# Designing a minibinder against an archaeal PIN-family toxin

A surface that mixes hydrophobic side chains with carboxylates poses a chemical problem: a binder must cover the greasy parts without stranding charges away from water. Such a site, formed by helices and an adjoining strand, lay on the putative toxin component of an archaeal toxin-antitoxin system, a member of the PIN family.

Target sequence: MGEKVVLDTNVLISAIGWDAKPEECLELALGEEIDAFATQSMIDEVSEVLEYDKFDFSEKEQQKFLEILVSEFLFISSEESIDKSQDPEDNKFLECAVSANADYIISGDSDLLELKEYENITIVKPQKFLELRGQE

Starting binder: SEERVEQYKNKAEVVYNLINKLVKKIRDEAEDDDDEEESDEIEEIVEELEEEEEELFKKMMKSEDVEELKKLFHELLNIFVELRELRRSL

The predicted pose of the binder on its target:
Amino acid sequence: MGEKVVLDTNVLISAIGWDAKPEECLELALGEEIDAFATQSMIDEVSEVLEYDKFDFSEKEQQKFLEILVSEFLFISSEESIDKSQDPEDNKFLECAVSANADYIISGDSDLLELKEYENITIVKPQKFLELRGQE
Amino acid sequence: SEERVEQYKNKAEVVYNLINKLVKKIRDEAEDDDDEEESDEIEEIVEELEEEEEELFKKMMKSEDVEELKKLFHELLNIFVELRELRRSL
């Protein structure tokens, strides 16, 4: 069983749009080399963000991505309320990671990255996550 | 396995909630449209899809068969797809 991870919204959006390192992280999850976890609130956020004009995703692109996420990710209920990030919208990733007993949160968000770790969960950028896996 | 059954039920709840949120958006957007005949047609489609969704969801929550759950989940996703296409037409 591979590493347990949580991918933040921006990493997911960048993965389908343009960014090779987030895309590589997502591909590991789709290939079942790592276990990517999500909650309802995380999927709700992705669904909303995909509609933002600045990304210019077609309805078909949005639909396919949502289908991939709901089909391929592992879903869990978050029972804890966590208020540790300076951005309250980021707390859902901490809550998911704690509930899943995740090894990593993969994020580009400075507020989450400033924590560096939370309850033995390591918070890293996509590039750093990939480097850590290569070292074993 | 029990883990795969549990995951399909978790996924069903996620899609069910996505559908309910989407239905609310469709109804709100259709009510803002001045074309009452079009709005009535949209509501009839939404009601039919909601009935199908409820039946599928109930079947999934009662099932312990991974192959049945996989089939039902794909049907539930098709309802989600149909609703997104309906919203796009607004």

The 90-residue binder met the target through its first and third helices. Each step edited the incumbent, meaning the best design so far. All structures, and all gains or losses in binding, were computed rather than measured.

## Step 1: L18V

Binder L18, in helix 1, packed against target I43. L18V probably left the binder holding the target far less tightly, and the starting design remained the incumbent. No reliable complex emerged. Valine is shorter and less comfortable in a helix, so it may have failed to reach I43.

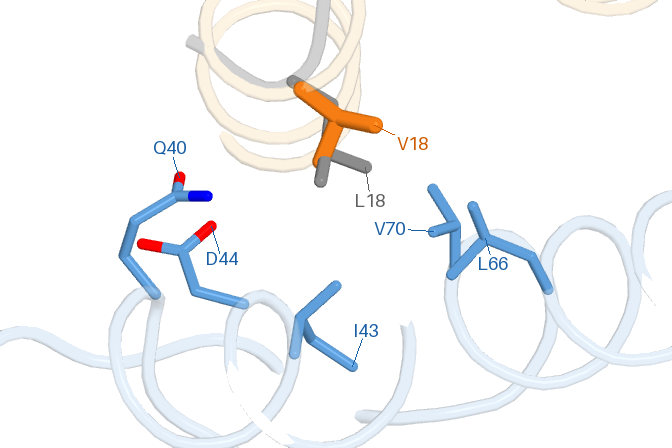
L18V near target Q40, I43, D44, L66 and V70, with the old side chain gray, the new one orange and target residues blue. Here and below, any dashes link polar atoms that lie close in one sampled model; the description keeps to bonds found in a majority of the models.

## Step 2: L18D and F80Y

These edits replaced binder L18, on target I43, and binder F80, which lay in helix 3 against target L66. The binding outlook was strongly negative, and both were dropped. The model found no convincing pose. Either a carboxylate or a hydroxyl could be costly against hydrocarbon, but their effects were not separated.

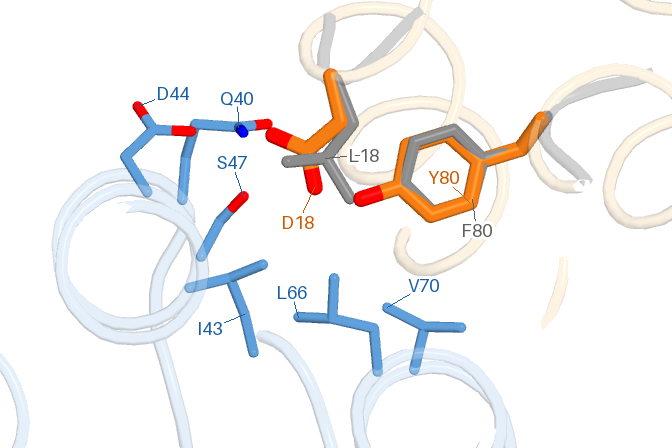
L18D and F80Y, laid onto the earlier pose, near target I43, D44 and L66.

## Step 3: K21P and F73W

Binder K21, in helix 1, grazed target D44, while binder F73, in helix 3, rested on target V70 and S71. With both edits applied, binding was expected to weaken sharply, and the incumbent stood. The variant's placement was uncertain. Proline may have disrupted the helix, or tryptophan may have crowded the interface.

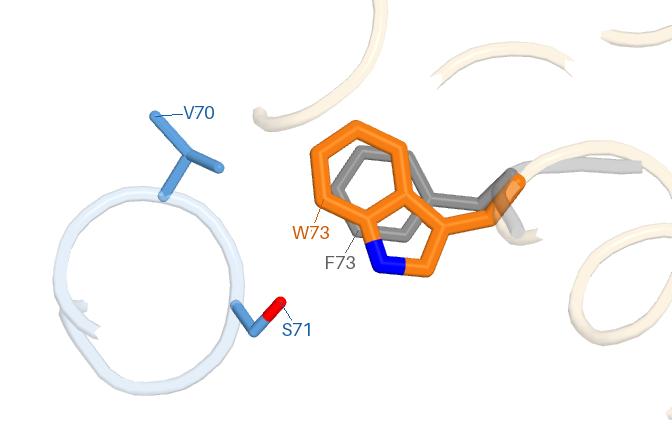
F73W, laid onto the earlier pose, beside target V70 and S71.

## Step 4: Q7S

Binder Q7, in helix 1, lay against target L74 and hydrogen-bonded to the backbone of target F75. Q7S probably loosened binding greatly and was discarded. No dependable pose remained. Serine can form hydrogen bonds, but perhaps could not reach the strand as glutamine did.

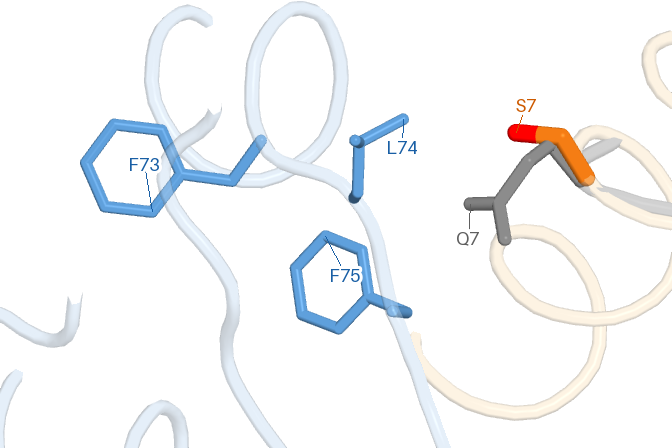
Q7S, laid onto the earlier pose, near target F73, L74 and F75.

## Step 5: R84L

Binder R84, in helix 3, formed a salt bridge with target E59 and a hydrogen bond with target Q62. The binding outlook for R84L was negative, so arginine stayed. The complex could not be modelled with confidence. Leucine presumably gave up the polar interactions without supplying enough packing in return.

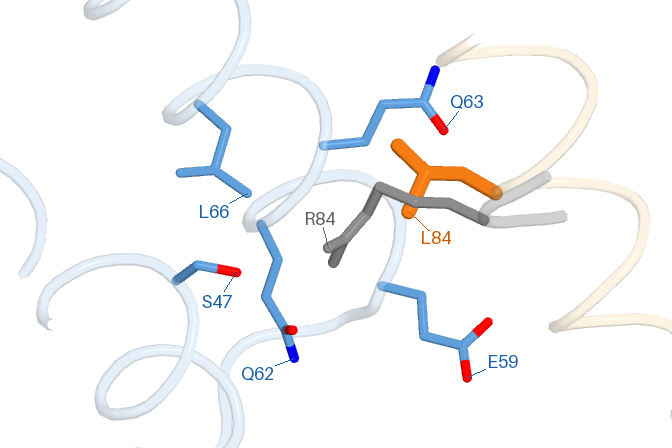
R84L near target E59, Q62, Q63 and L66.

## Step 6: R88D

Binder R88, near the end of helix 3, leaned on target E59. With R88D applied, binding was predicted to strengthen greatly, and the variant became the incumbent. Aspartate also lay against E59, so the contacts did not explain the gain. One possibility was that it steadied the binder's own R84 and R87 nearby.

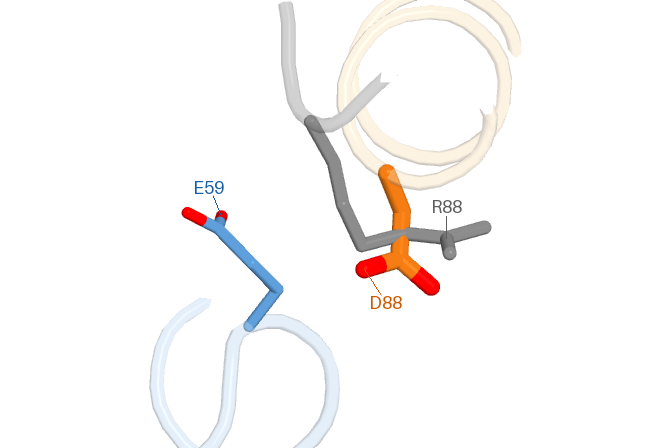
R88D beside target E59.

## Step 7: L18A

Binder L18 still covered target I43 when it was trimmed to alanine. L18A probably left binding much weaker and was rejected. No trustworthy pose was obtained. Because alanine suits helices well, the loss pointed to missing hydrophobic bulk.

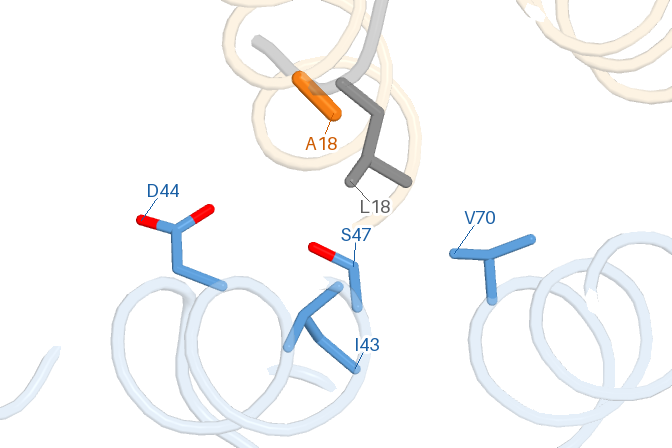
L18A near target I43, D44, S47 and V70.

## Step 8: N10L

Binder N10, in helix 1, touched target F75 and hydrogen-bonded to its backbone. The binding outlook for N10L was positive, and it joined D88 in the incumbent.

Leucine lost the hydrogen bond but kept the packing. Binder K11 gained contact with target V70, and binder N17 switched its hydrogen bond from target Q40 to D44. A nonpolar, helix-favoring residue beside the phenyl ring apparently outweighed the lost bond.

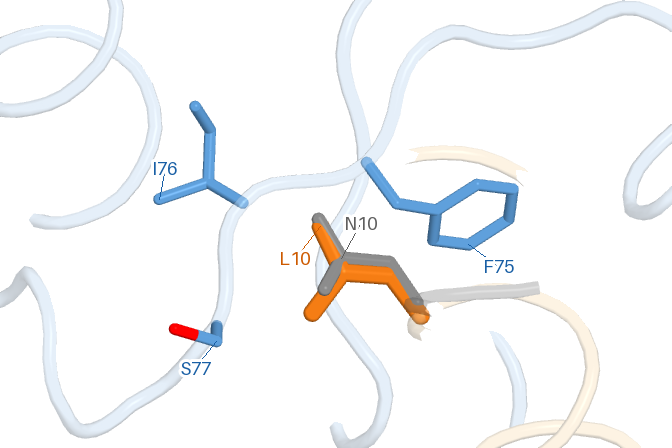
N10L near target F75, I76 and S77.

## Step 9: K11T

Binder K11, in helix 1, lay across target V70 and F75 and hydrogen-bonded to the backbone of target S71. With K11T applied, binding was expected to weaken severely, so lysine was retained. The pose became unreliable. Threonine probably could not replace a long hydrocarbon stem ending in a hydrogen-bond donor.

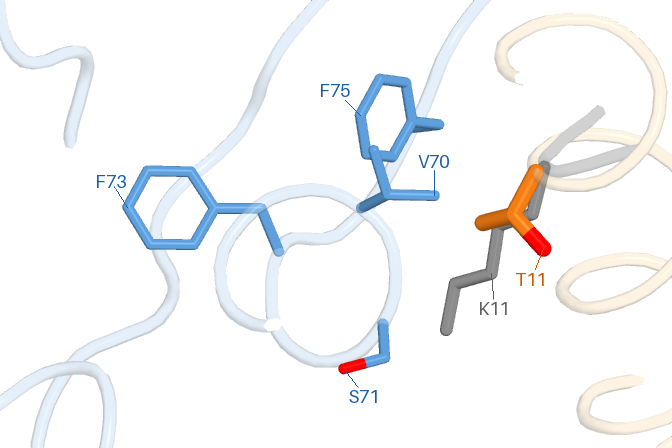
K11T near target V70, S71, F73 and F75.

## Step 10: K62E

Binder K62, in helix 2, had no lasting contact with the target. K62E probably left binding about as tight as before and was not adopted. Glutamate likewise stayed clear of the target, which would explain why reversing the charge mattered little.

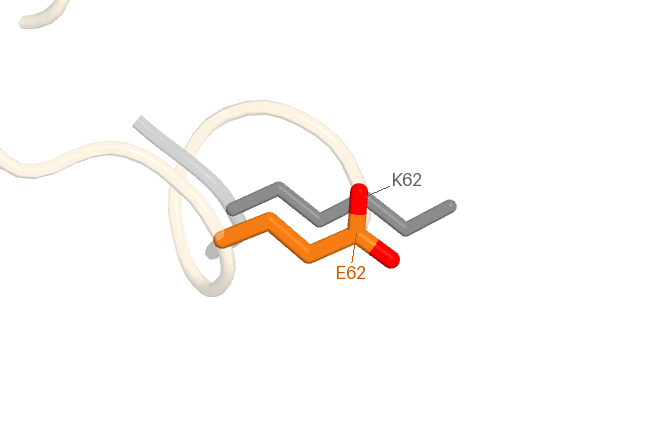
K62E, with no target residue close enough to draw.

## Step 11: D88L

Binder D88 sat against target E59. The binding outlook for D88L was negative, and aspartate stayed. Leucine touched E59 too, leaving the difference unexplained by contacts. Aspartate had now outperformed both a cation and a hydrophobe, perhaps through an effect within the binder.

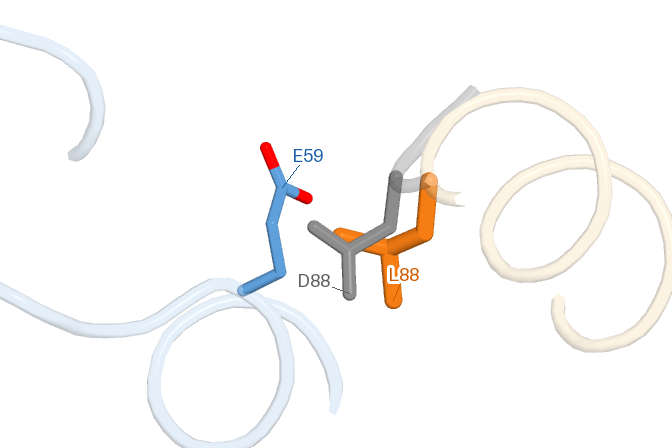
D88L beside target E59.

## Step 12: E6K

Binder E6, in helix 1, made no steady contact with the target. With E6K applied, binding was expected to persist essentially unchanged, and the incumbent was kept. Lysine found no regular partner either, suggesting that the position lay outside the working interface.

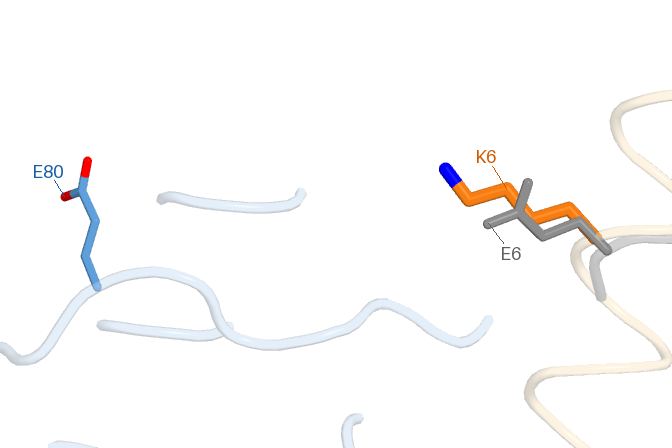
E6K near target E80.

## Step 13: E6N and Q7Y

Binder E6 was free of the target, whereas binder Q7 touched target L74 and F75 and bonded to the F75 backbone. Together, E6N and Q7Y probably weakened binding greatly, and neither was kept. No credible pose resulted. The earlier tolerance at position 6 made Q7Y the likelier cause, although it was not tested alone.

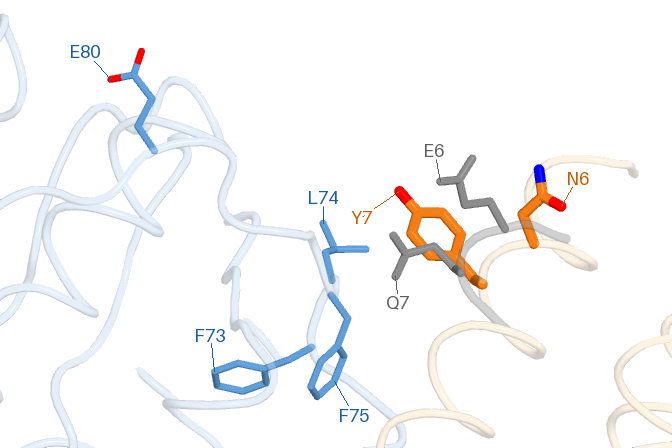
Q7Y and E6N near target F73, L74, F75 and E80.

## Step 14: L18F

Binder L18, on target I43, was next enlarged to phenylalanine. The binding outlook was strongly negative, and leucine remained.

The ring reached target I43 and S47, but binder F80 lost target L66, and binder N17 moved its hydrogen bond from target D44 back to Q40. The extra bulk may have displaced neighboring contacts. Taken with the smaller replacements, this suggested a space closely fitted to leucine.

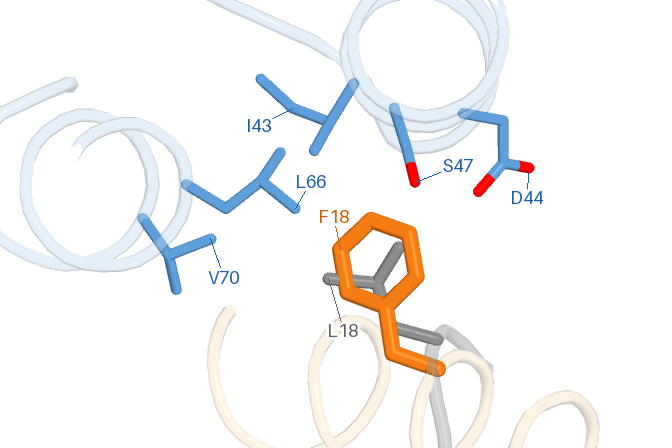
L18F near target I43, D44, S47, L66 and V70.

## Step 15: V15L and R84F

Binder V15, in helix 1, only brushed target V70. Binder R84 paired with target E59, hydrogen-bonded to Q62 and lay against Q63. With both edits applied, binding was predicted to strengthen, and both entered the incumbent.

L15 still only brushed V70, while F84 spread over target E59, Q62, Q63 and L66. Binder K25, F73 and L77 gained contacts with target E51, S71 and E67, respectively. A broad ring may have compensated for the lost salt bridge where leucine had not, but neither edit was isolated, and the background had changed since step 5.

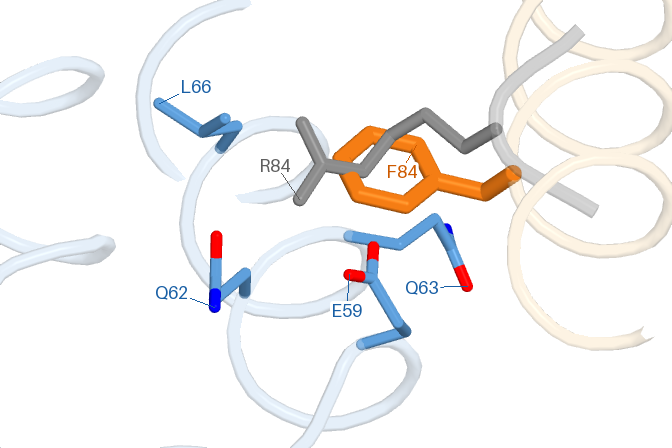
R84F against target E59, Q62, Q63 and L66.

## Step 16: Q7Y and F84W

Binder Q7 held the target strand at L74 and F75, and binder F84 covered target E59, Q62, Q63 and L66. The pair of edits probably left binding far weaker and was rejected.

Y7 kept L74 but bonded to the backbone of target F73 instead of F75, and W84 missed L66. Binder L10 and K11 gained packing, but binder F73, L77 and D88 lost contacts, and binder E29 approached the like-charged target E59. Either larger side chain could have shifted the binder.

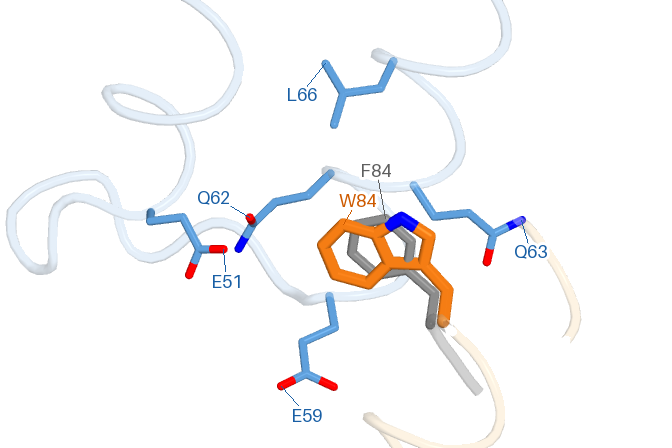
F84W near target E51, E59, Q62, Q63 and L66.

## Step 17: R87K

Binder R87, in helix 3, formed salt bridges with target E51 and E59. The binding outlook for R87K was neutral, and arginine was retained. Lysine lost E51 but packed against E59 and kept that salt bridge, so a long cationic side chain seemed sufficient.

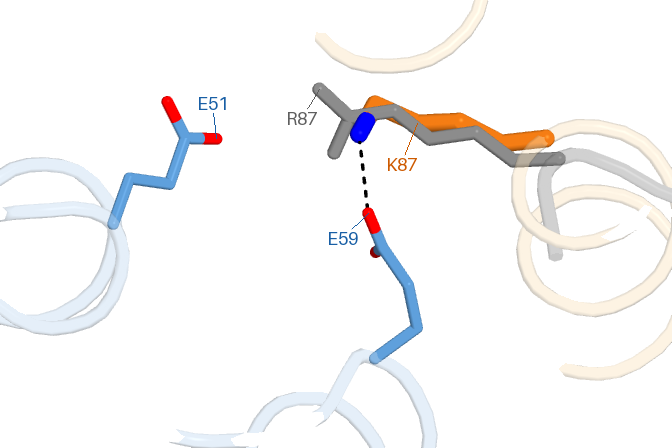
R87K near target E51 and E59.

## Step 18: L10F and F80Y

Binder L10 rested on target F75, and binder F80 on target Q63 and L66. With both edits applied, binding was expected to weaken greatly, and the incumbent stood.

F10 reached target F75, I76 and S77, but Y80 kept only L66, and binder F84 lost target Q62 and L66. Disturbed packing along helix 3 may have outweighed the wider contact on the strand, though neither edit could be blamed alone.

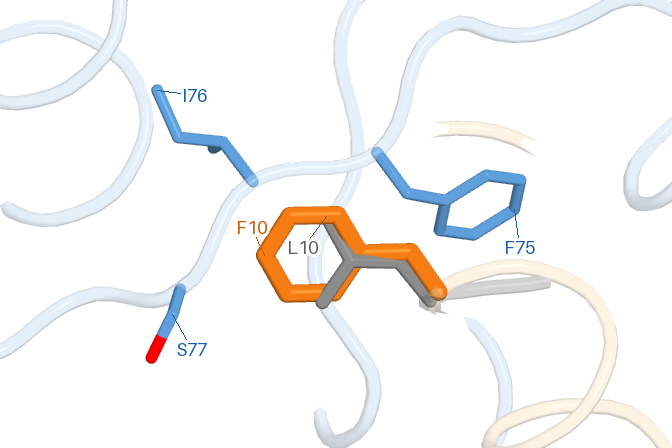
L10F near target F75, I76 and S77.

## Step 19: I79V

Binder I79, in helix 3, had no persistent target contact. I79V probably left binding about equally tight and was not carried forward. Valine also stayed off the target, and a new contact between binder L10 and target I76 brought no evident benefit.

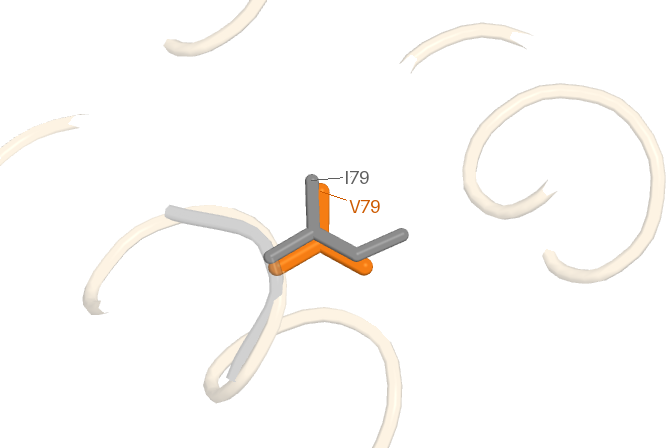
I79V, with no target residue close enough to draw.

## The design with N10L, V15L, R84F and R88D

The best design was the incumbent from step 15. Its interface was modelled with confidence, and it was predicted to bind far better than the start.

Final binder: SEERVEQYKLKAEVLYNLINKLVKKIRDEAEDDDDEEESDEIEEIVEELEEEEEELFKKMMKSEDVEELKKLFHELLNIFVELFELRDSL

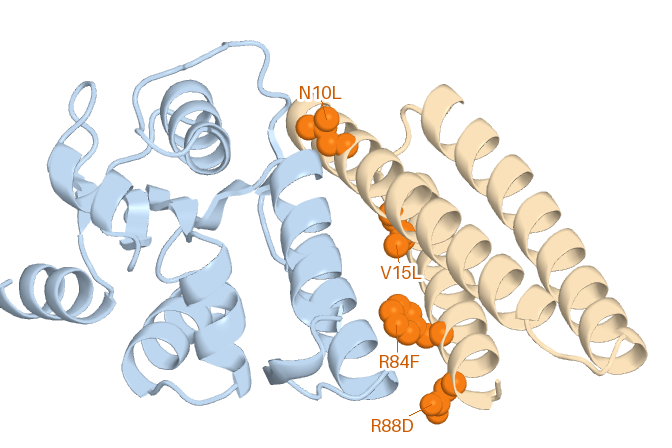
The whole final complex, with the target pale blue, the binder pale orange and side chains that differ from the start as orange spheres.

## What the target wants

On binder helix 1, the predictions favored glutamine at 7 to reach the backbone of target F75, leucine at 10 against its ring, and lysine at 11 to span F75 and the S71 backbone. Binder V14 and L18 covered target I43, with leucine preferred at 18 over every replacement tried. Binder N17, K21 and K25 supplied polar partners for target D44 and E51.

On binder helix 3, the favored design placed phenylalanines at 73, 80 and 84 along the target helix running from E59 to S71, although none was tested in isolation. Position 87 accepted arginine or lysine facing target E59. Position 88 favored aspartate despite that same acidic neighbor, so simple charge matching was an unreliable guide.

The predictions argued against shortening binder residues 7, 11 or 18, enlarging 18, or placing leucine at 84 or 88. Helical proline and bulkier aromatics at 7, 10, 73, 80 and 84 appeared only in unfavorable pairs and warranted caution. The edits at 6, 62 and 79 that stayed off the target changed little on their own.